Minibinder design against an ArsR family transcriptional regulator from Corynebacterium

Target sequence: MADVQTLPQGLTQQAADLFRAISDPTRLKLLYVVAGRGEEHICSHELAEALRLAPPTVTHHMKRLVAVGLVHRHQHGKWAHYHVDPRRFAQLNALIRSLAVPCRFLEDAGHRVEELEHIQP

Starting binder sequence: SDEEVDELLRRLFEVVEEIKNPRLRKIMRIIAVFMKIAFVSLRAARRRAEERGDEARLRELDRLRREDMESVEDIISILREIVREEQ

Structure prediction before any mutation:
């Protein structure tokens, strides 16, 4: 028998991580540039030039996108290279769709806190 | 088609800007941009698969595009209900 707290908490954590990763204008711009290459790689230097960012800033933001699986990183010699996977976007869009009705319902009815109470002491 | 995607995205951004609650509107702008980026990645990947003649990949990408379009359609429907209730 599955623990109710384990299953809902896992889904809410994934959603929170995703929304935090994409809730930054710079990260969205970086993601847009990488996505425009389809599945072709783009190196960190090219990203830094495209957005006029310092290389450490690119590394910082891309790490957050990699952590949620939106971007894949491959070290190739001196430069990190990045690409996206359209399948992962579809998975995350389906997650957004599946959560939209419950979140709106819970927020409207004031029940979001009640669902989370079963997960927290 | 690309034209259907572009029209669908236009409708998405339109309904997002009709949201009166400023917090929700801001969140939905971010989500709308993310959903648009998914189609950017699909369009680019599809172009590459066409160049290579990779028919299995083209079928997979077309399936993913349909899934993403369905997700956007559902979000639009939910947002229209929210906007209507705000009146």
């Amino acid at each position: 028998m599955a623990d109710v707290q384990t299953l809902p908490q896992g889904l809410t954590q994934q959603a929170a991580d995703l929304f935090r990763a994409i809730s930054d204008p710079t990260r969205l711009k970086l993601l847009y540039v990488v996505a425009g290459r389809g599945e072709e790689h783009i190196c960190s230097h090219e990203l830094a030039e495209a957005l006029r960012l310092a290389p450490p800033t690119v590394t910082h933001h891309m790490k957050r996108l990699v952590a949620v699986g939106l971007v894949h990183r491959h070290q190739h010699g001196k430069w990190a290279h990045y690409h996206v996977d359209p399948r992962r976007f579809a998975q995350l869009n389906a997650l957004i769709r599946s959560l939209a009705v419950p979140c709106r319902f819970l927020e409207d009815a004031g029940h979001r806190v009640e669902e989370l109470e079963h997960i927290q002491p | 088609s690309d034209e259907e995607v572009d029209e669908l995205l236009r409708r998405l951004f339109e309904v997002v800007e009709e949201i009166k609650n400023p917090r929700l509107r801001k969140i939905m702008r971010i989500i709308a941009v993310f959903m648009k980026i998914a189609f950017v990645s699909l369009r680019a990947a599809r172009r590459r698969a066409e160049e290579r003649g990779d028919e299995a990949r083209l079928r997979e990408l077309d399936r993913l595009r349909r899934e993403d379009m369905e997700s956007v359609e559902d979000i639009i429907s939910i947002l229209r209900e929210i906007v209507r209730e705000e009146q």

All structures and binding effects described here came from computation and are not experimental findings.

Round 1. The starting binder, the first parent sequence, received two swaps: alanine 38 to valine and leucine 42 to tryptophan. The pair was predicted to be severely damaging. In the parent, Ala38 lay against the target's Phe89 and Leu42 against its Pro86, but the variant could not be placed reliably. Both swaps added bulk to the binder's second helix, so crowding was a plausible cause.

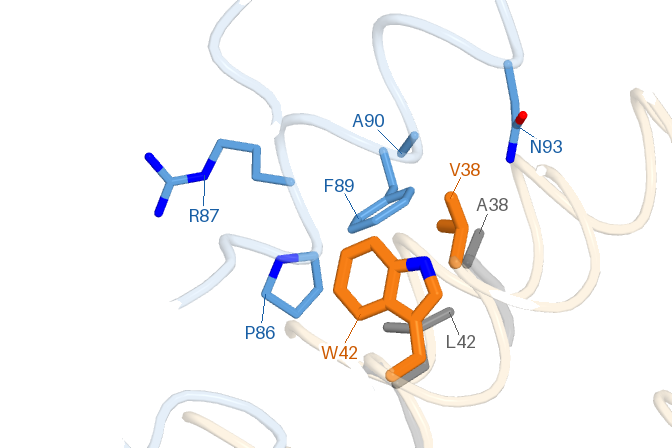
Alanine 38 to valine and leucine 42 to tryptophan, overlaid on the parent's pose near Pro86 and Phe89, with old side chains gray, new ones orange and target residues blue. Dashes in these pictures mark polar contacts in a single prediction; a bond that most other predictions lack is treated as absent in the text.

Round 2. Changing isoleucine 31 to arginine and valine 40 to alanine gave a much poorer predicted binder, with no dependable docking arrangement. Ile31 had touched the target's Phe19 and Ile96, and Val40 its Tyr32 and Ala35. Either a charge among nonpolar neighbors or the loss of valine's packing could have been responsible.

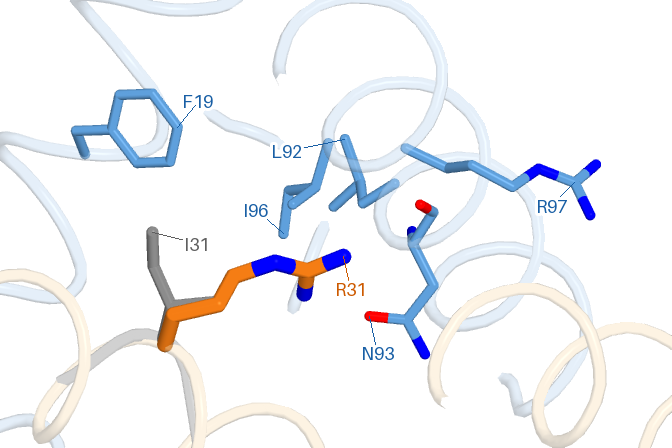
Isoleucine 31 to arginine, overlaid on the parent's pose near target Phe19 and Ile96.

Round 3. Isoleucine 37 to tyrosine, together with alanine 38 to lysine, was predicted to be highly damaging and left the binding geometry uncertain. Ile37 had nestled against the target's Leu31, Tyr32 and Phe89, with Ala38 also meeting Phe89. This hydrophobic patch may have been unable to accommodate a larger ring, a long charged chain, or both.

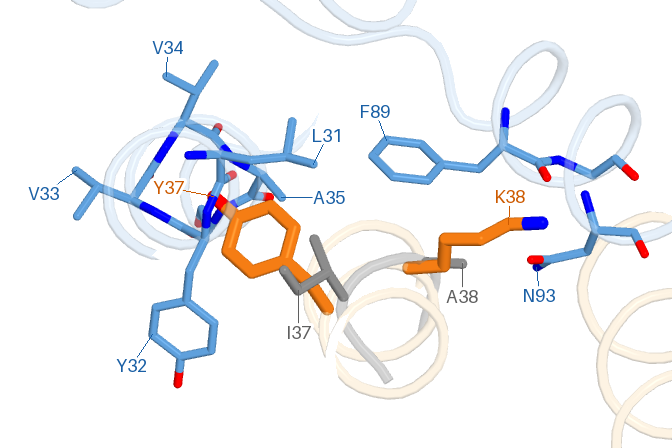
Isoleucine 37 to tyrosine and alanine 38 to lysine, overlaid on the parent's pose near target Leu31, Tyr32 and Phe89.

Round 4. Phenylalanine 34 to leucine and glutamate 81 to arginine produced a far poorer predicted binder, whose position on the target was unresolved. Phe34 had filled a pocket lined by the target's Leu18, Ile22, Leu31, Leu70, Phe89, Leu92 and Ile96, whereas Glu81 only grazed its Arg104. Underfilling the pocket seemed the likelier problem, although charge repulsion at position 81 could not be excluded.

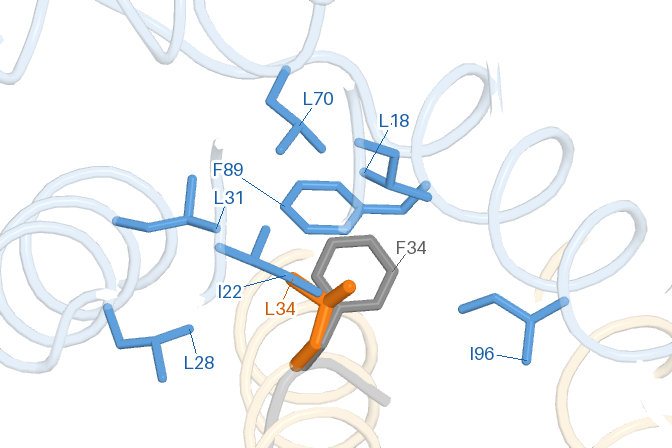
Phenylalanine 34 to leucine, overlaid on the parent's pose among target Leu18, Ile22, Leu31, Leu70, Phe89 and Ile96.

Round 5. The single swap of isoleucine 30 to histidine was predicted to be strongly advantageous. Isoleucine had simply rested on the target's Ile22 and Ser23. Histidine kept the Ser23 contact, reached Leu28 and formed a hydrogen bond to the Ile22 backbone. A ring able both to pack and to hydrogen-bond apparently suited this partly polar site. The variant became the parent sequence.

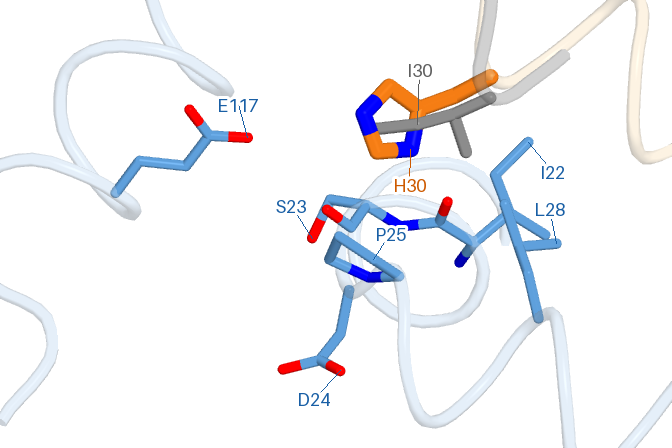
Isoleucine 30 to histidine, beside target Ile22, Ser23 and Leu28.

Round 6. Lysine 26 to asparagine and aspartate 74 to glutamate were predicted to be tolerated, with no clear gain. Lys26 had no stable partner, and asparagine merely brushed the target's Glu117. Glu74 preserved the packing and salt bridge with the target's Arg97, suggesting that either acid could reach this flexible side chain. The parent was retained.

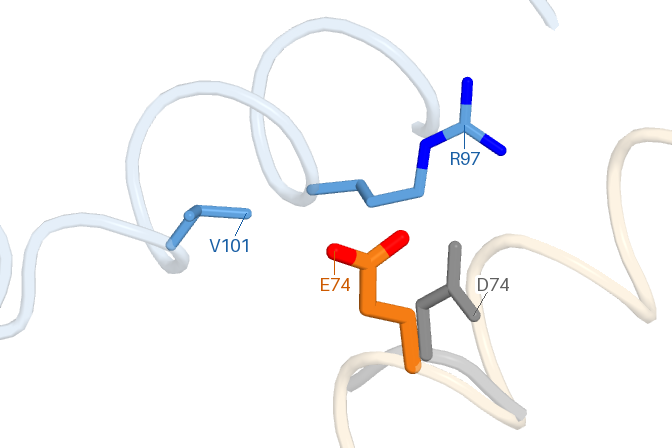
Aspartate 74 to glutamate, with target Arg97 and Val101.

Round 7. Alanine 45 to phenylalanine, combined with aspartate 68 to asparagine, made a better predicted binder. Alanine had scarcely reached the target's Gly38 and Pro86, while the ring lay against both, as well as Glu39 and Val84. Asn68 kept aspartate's contact with the target's Ala90 and hydrogen bond to its Asn93. Binder Arg52 gained a salt bridge to target Glu39, while binder Arg48 lost one to target Glu40. The added packing was an attractive explanation, but neither swap was tested alone. Both entered the parent sequence.

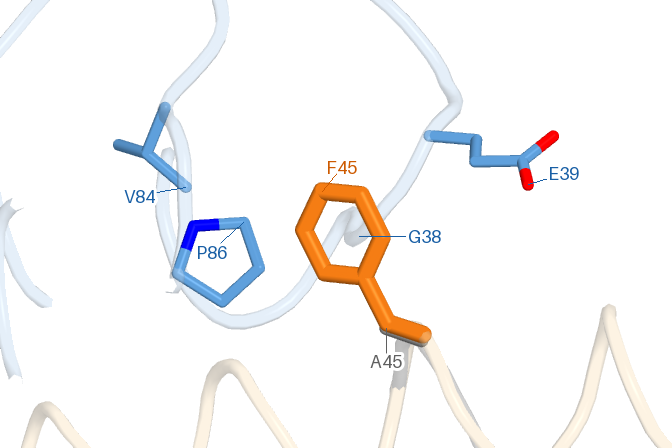
Alanine 45 to phenylalanine, with target Gly38, Glu39, Val84 and Pro86.

Round 8. Glutamate 67 to methionine was predicted to be neutral and was not kept. Both side chains only skimmed the target's Ala90, so the more hydrophobic methionine presumably found little surface to bury.

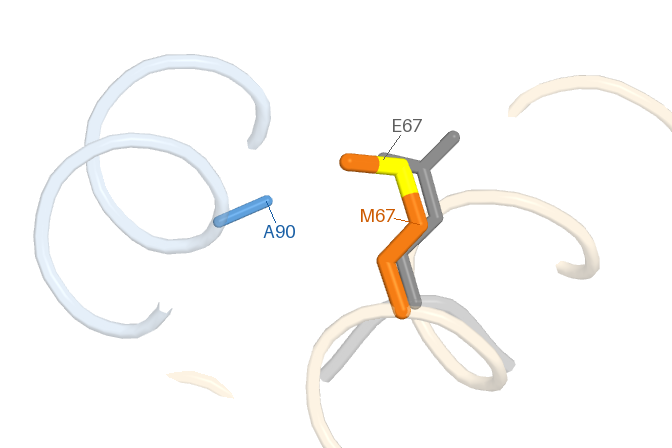
Glutamate 67 to methionine, near target Ala90.

Round 9. With phenylalanine 45 to tryptophan, the design became a much poorer predicted binder. Tryptophan still lay against the target's Gly38, Glu39 and Pro86, and exchanged packing on Val84 for hydrogen bonds to the backbones of Gly38 and Val84. These contacts did not explain so large a loss, though the bigger ring may have fitted awkwardly. Phe45 stayed.

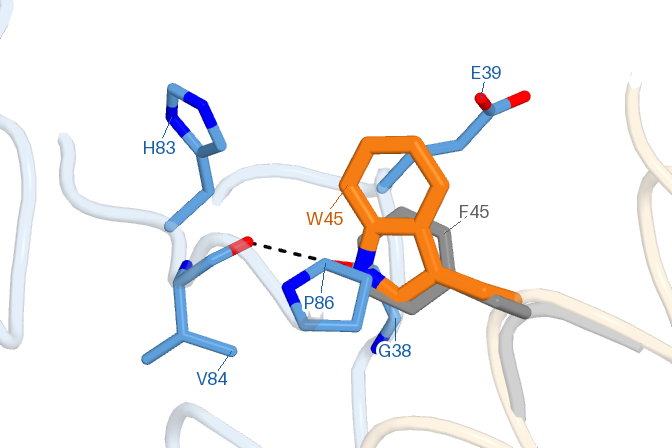
Phenylalanine 45 to tryptophan, with target Gly38, Glu39, Val84 and Pro86.

Round 10. Arginine 48 to glutamine was predicted to be tolerated. Arginine had leaned on the target's Glu39, whereas glutamine touched its Gly38 and hydrogen-bonded to the backbones of Arg37 and Glu39. Binder Arg57 also gained a salt bridge to that glutamate. The loop seemed to accept alternative polar arrangements about equally, and the parent stood.

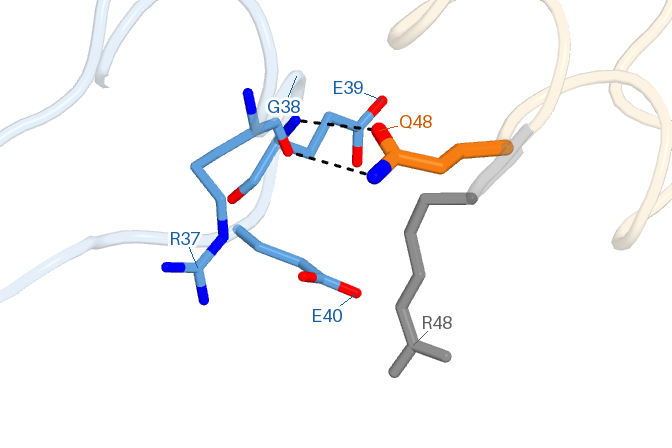
Arginine 48 to glutamine, beside target Arg37, Gly38 and Glu39.

Round 11. Arginine 52 to tyrosine and leucine 61 to phenylalanine yielded neither a better nor a poorer predicted binder. Tyr52 gave up the salt bridge to the target's Glu39, while Phe61 pressed on its Pro86, which leucine had hardly reached. Binder Arg48 and Arg57 formed salt bridges to target Glu40 and Glu39, respectively, perhaps compensating. Neither swap was adopted.

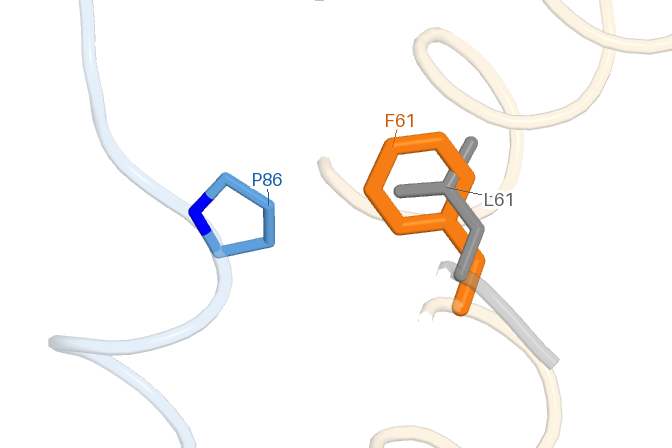
Leucine 61 to phenylalanine, next to target Pro86.

Round 12. Serine 71 to alanine was predicted to be tolerated but offered no advantage, so serine remained. Alanine maintained the contact with the target's Asn93 and also met its Arg97. The hydroxyl, which had made no hydrogen bond to the target, appeared dispensable.

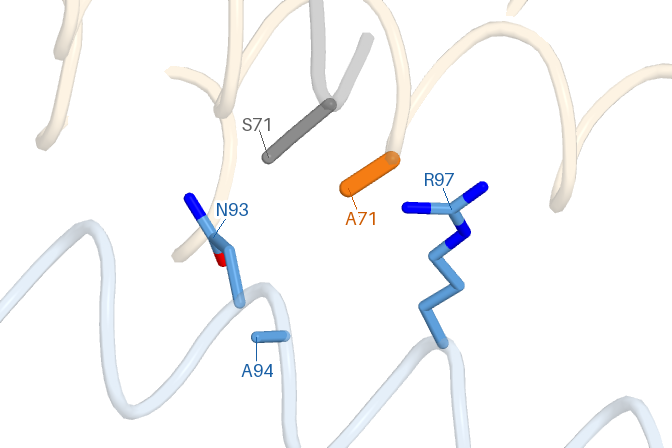
Serine 71 to alanine, near target Asn93 and Arg97.

Round 13. Isoleucine 78 to asparagine was predicted to be severely damaging. Ile78, on the binder's third helix, had covered the target's Ala100, and the variant had no trustworthy bound structure. A polar amide was probably a poor substitute at this nonpolar contact, and may also have destabilized the helix.

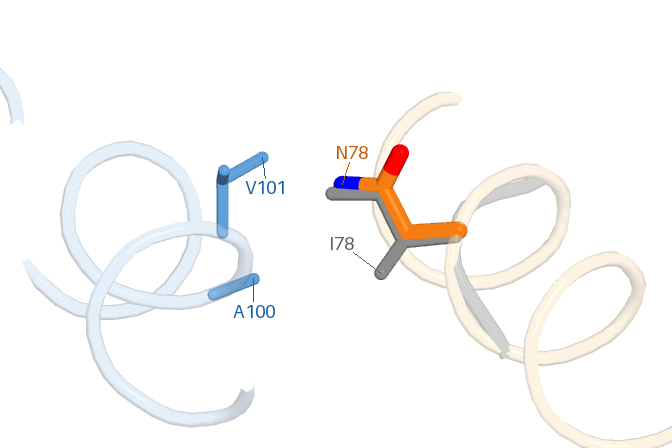
Isoleucine 78 to asparagine, overlaid on the parent's pose near target Ala100 and Val101.

Round 14. Arginine 52 to tyrosine, this time with leucine 64 to alanine, resulted in a far poorer predicted binder. Neither new residue held a stable contact, removing the salt bridge to the target's Glu39 and leucine's packing on its Pro86 and Arg87. Binder Leu42 also lost touch with that proline. Since Tyr52 had been accepted in round 11, shortening Leu64 was the likelier cause, although Tyr52 then had a different companion swap.

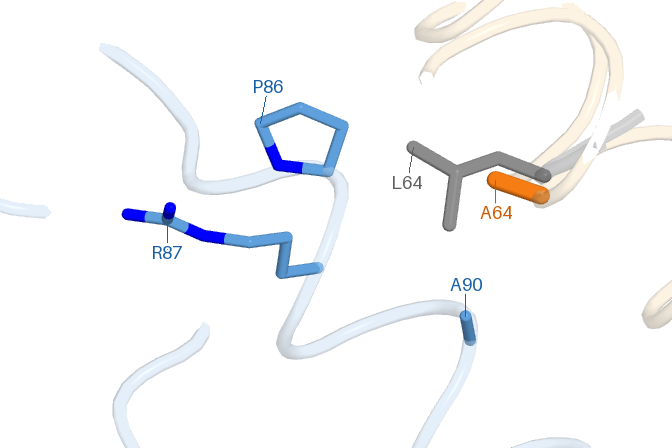
Leucine 64 to alanine, with target Pro86, Arg87 and Ala90.

Round 15. Leucine 61 to methionine and isoleucine 82 to glutamate were predicted to be tolerated. Met61 made fuller contact with the target's Pro86, while position 82 had no lasting partner before or after. As in round 11, extra packing from position 61 came without a net gain, and the parent was kept.

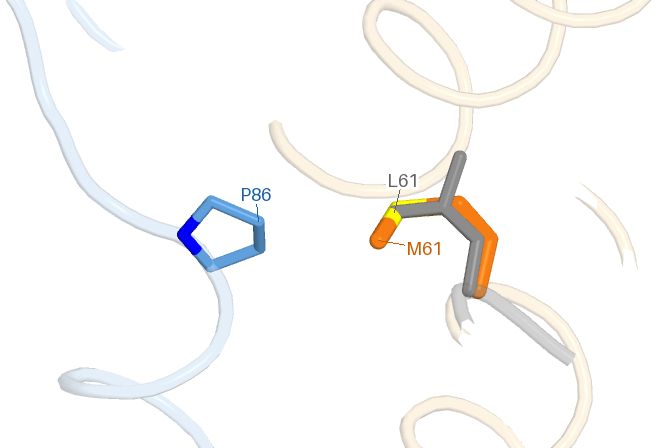
Leucine 61 to methionine, next to target Pro86.

Round 16. On its own, alanine 38 to proline was predicted to be highly damaging. Proline still met the target's Phe89, but binder Ile31, Met35 and Arg48 lost their respective contacts with target Ile96, Asn93 and Glu39. Proline cannot donate a helical backbone hydrogen bond, so it probably distorted the helix bearing these residues.

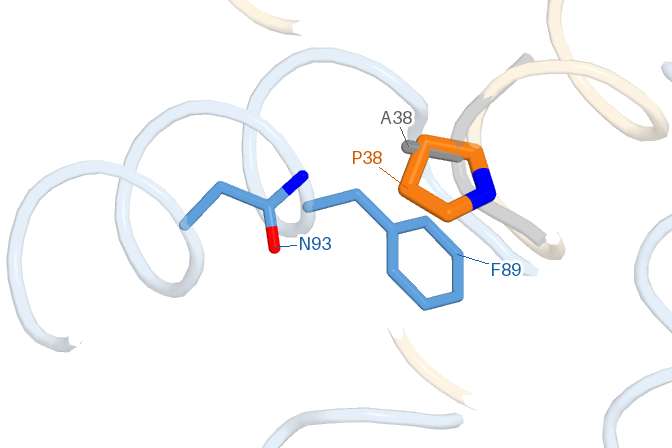
Alanine 38 to proline, with target Phe89 and Asn93.

Round 17. A much poorer predicted binder came from methionine 35 to glutamine plus valine 40 to leucine. Gln35 replaced packing on the target's Asn93 with a hydrogen bond, and Leu40 extended to its Gly36 while keeping Tyr32. However, binder Ser41, Asn68 and Ser71 lost packing on target Phe89, Ala90 and Asn93, respectively. Either swap may have disturbed the seating of the helices.

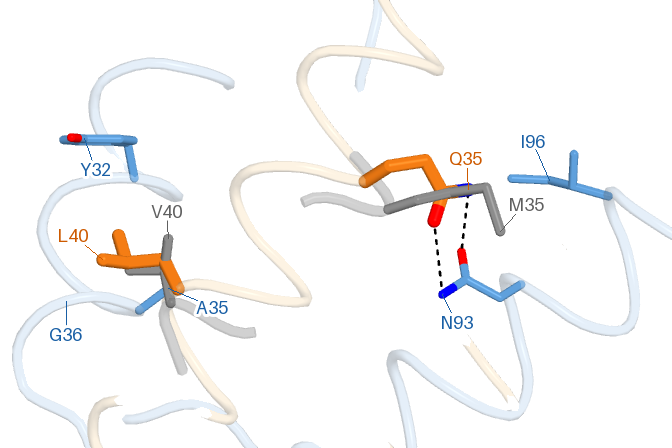
Methionine 35 to glutamine and valine 40 to leucine, with target Tyr32, Gly36 and Asn93.

Round 18. Glutamate 85 to tyrosine was predicted to be neutral and was set aside. Neither residue, near the binder's C-terminus, engaged the target consistently. Small contact gains elsewhere, including a hydrogen bond from binder His30 to the target's Ser23 backbone, brought no clear benefit.

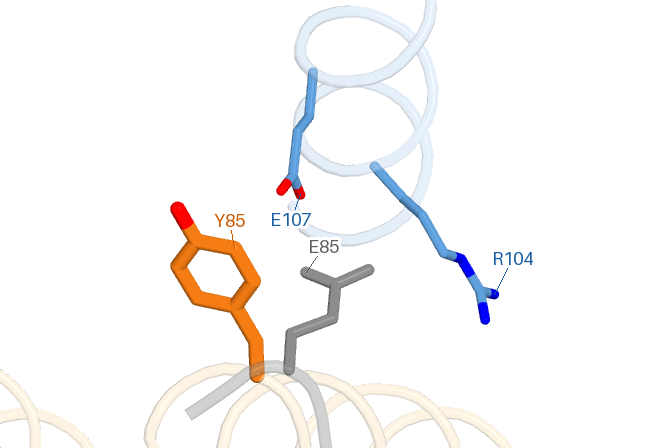
Glutamate 85 to tyrosine, with target Arg104 and Glu107.

Round 19. Histidine 30 to glycine and alanine 38 to valine were together predicted to be very damaging. Glycine lost histidine's contact with the target's Ser23. Valine still touched its Phe89, but binder Phe34 slipped from target Leu18, and binder Leu64 from target Pro86. Removal of the ring, glycine's flexibility or crowding by valine could each have contributed.

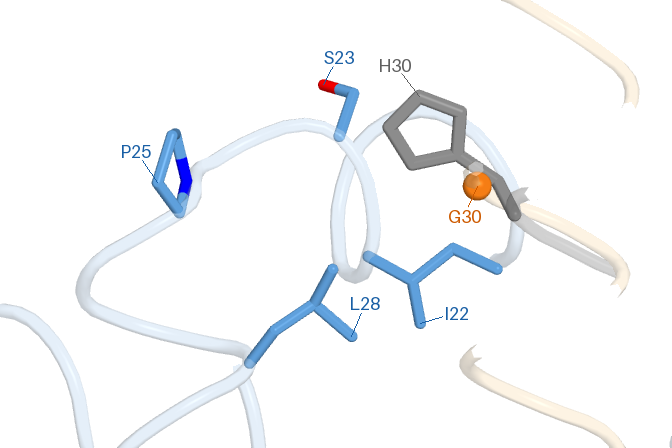
Histidine 30 to glycine, near target Ile22, Ser23, Pro25 and Leu28.

The best design was the parent sequence established in round 7, carrying isoleucine 30 to histidine, alanine 45 to phenylalanine and aspartate 68 to asparagine. It was a far better predicted binder than the starting design, with a confidently modelled interface.

Final binder sequence: SDEEVDELLRRLFEVVEEIKNPRLRKIMRHIAVFMKIAFVSLRAFRRRAEERGDEARLRELDRLRRENMESVEDIISILREIVREEQ

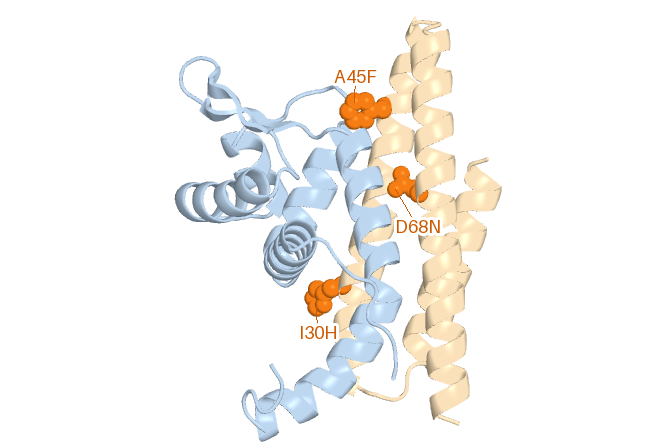
The final complex, with the target pale blue, the binder pale orange and side chains that differ from the start as orange spheres.

For this target, the predictions favored a hydrophobic core on the binder's second helix: Phe34 in the pocket around the target's Ile22, Leu31 and Phe89, flanked by nonpolar Ile31, Ile37 and Val40 and a small Ala38. Much of that evidence came from paired swaps, leaving individual contributions uncertain. At one end of the core, histidine was preferred to isoleucine at binder position 30, beside the target's Ser23, although its hydrogen bond to the target's Ile22 did not persist in the final model. At the other, phenylalanine at position 45 suited the surface between the target's Gly38 and Pro86.

On the third helix, the predictions favored nonpolar Ile78 over the target's Ala100 and probably Leu64 over its Pro86 and Arg87. Binder Asn68 supplied a hydrogen bond to target Asn93, and either acid at position 74 paired with target Arg97. Binder positions 48, 61, 67, 71 and 85 allowed some freedom. The swaps to avoid were proline at 38, tryptophan at 45 and asparagine at 78, and, less certainly, any that put charge or extra bulk into the core or shrank its anchoring side chains.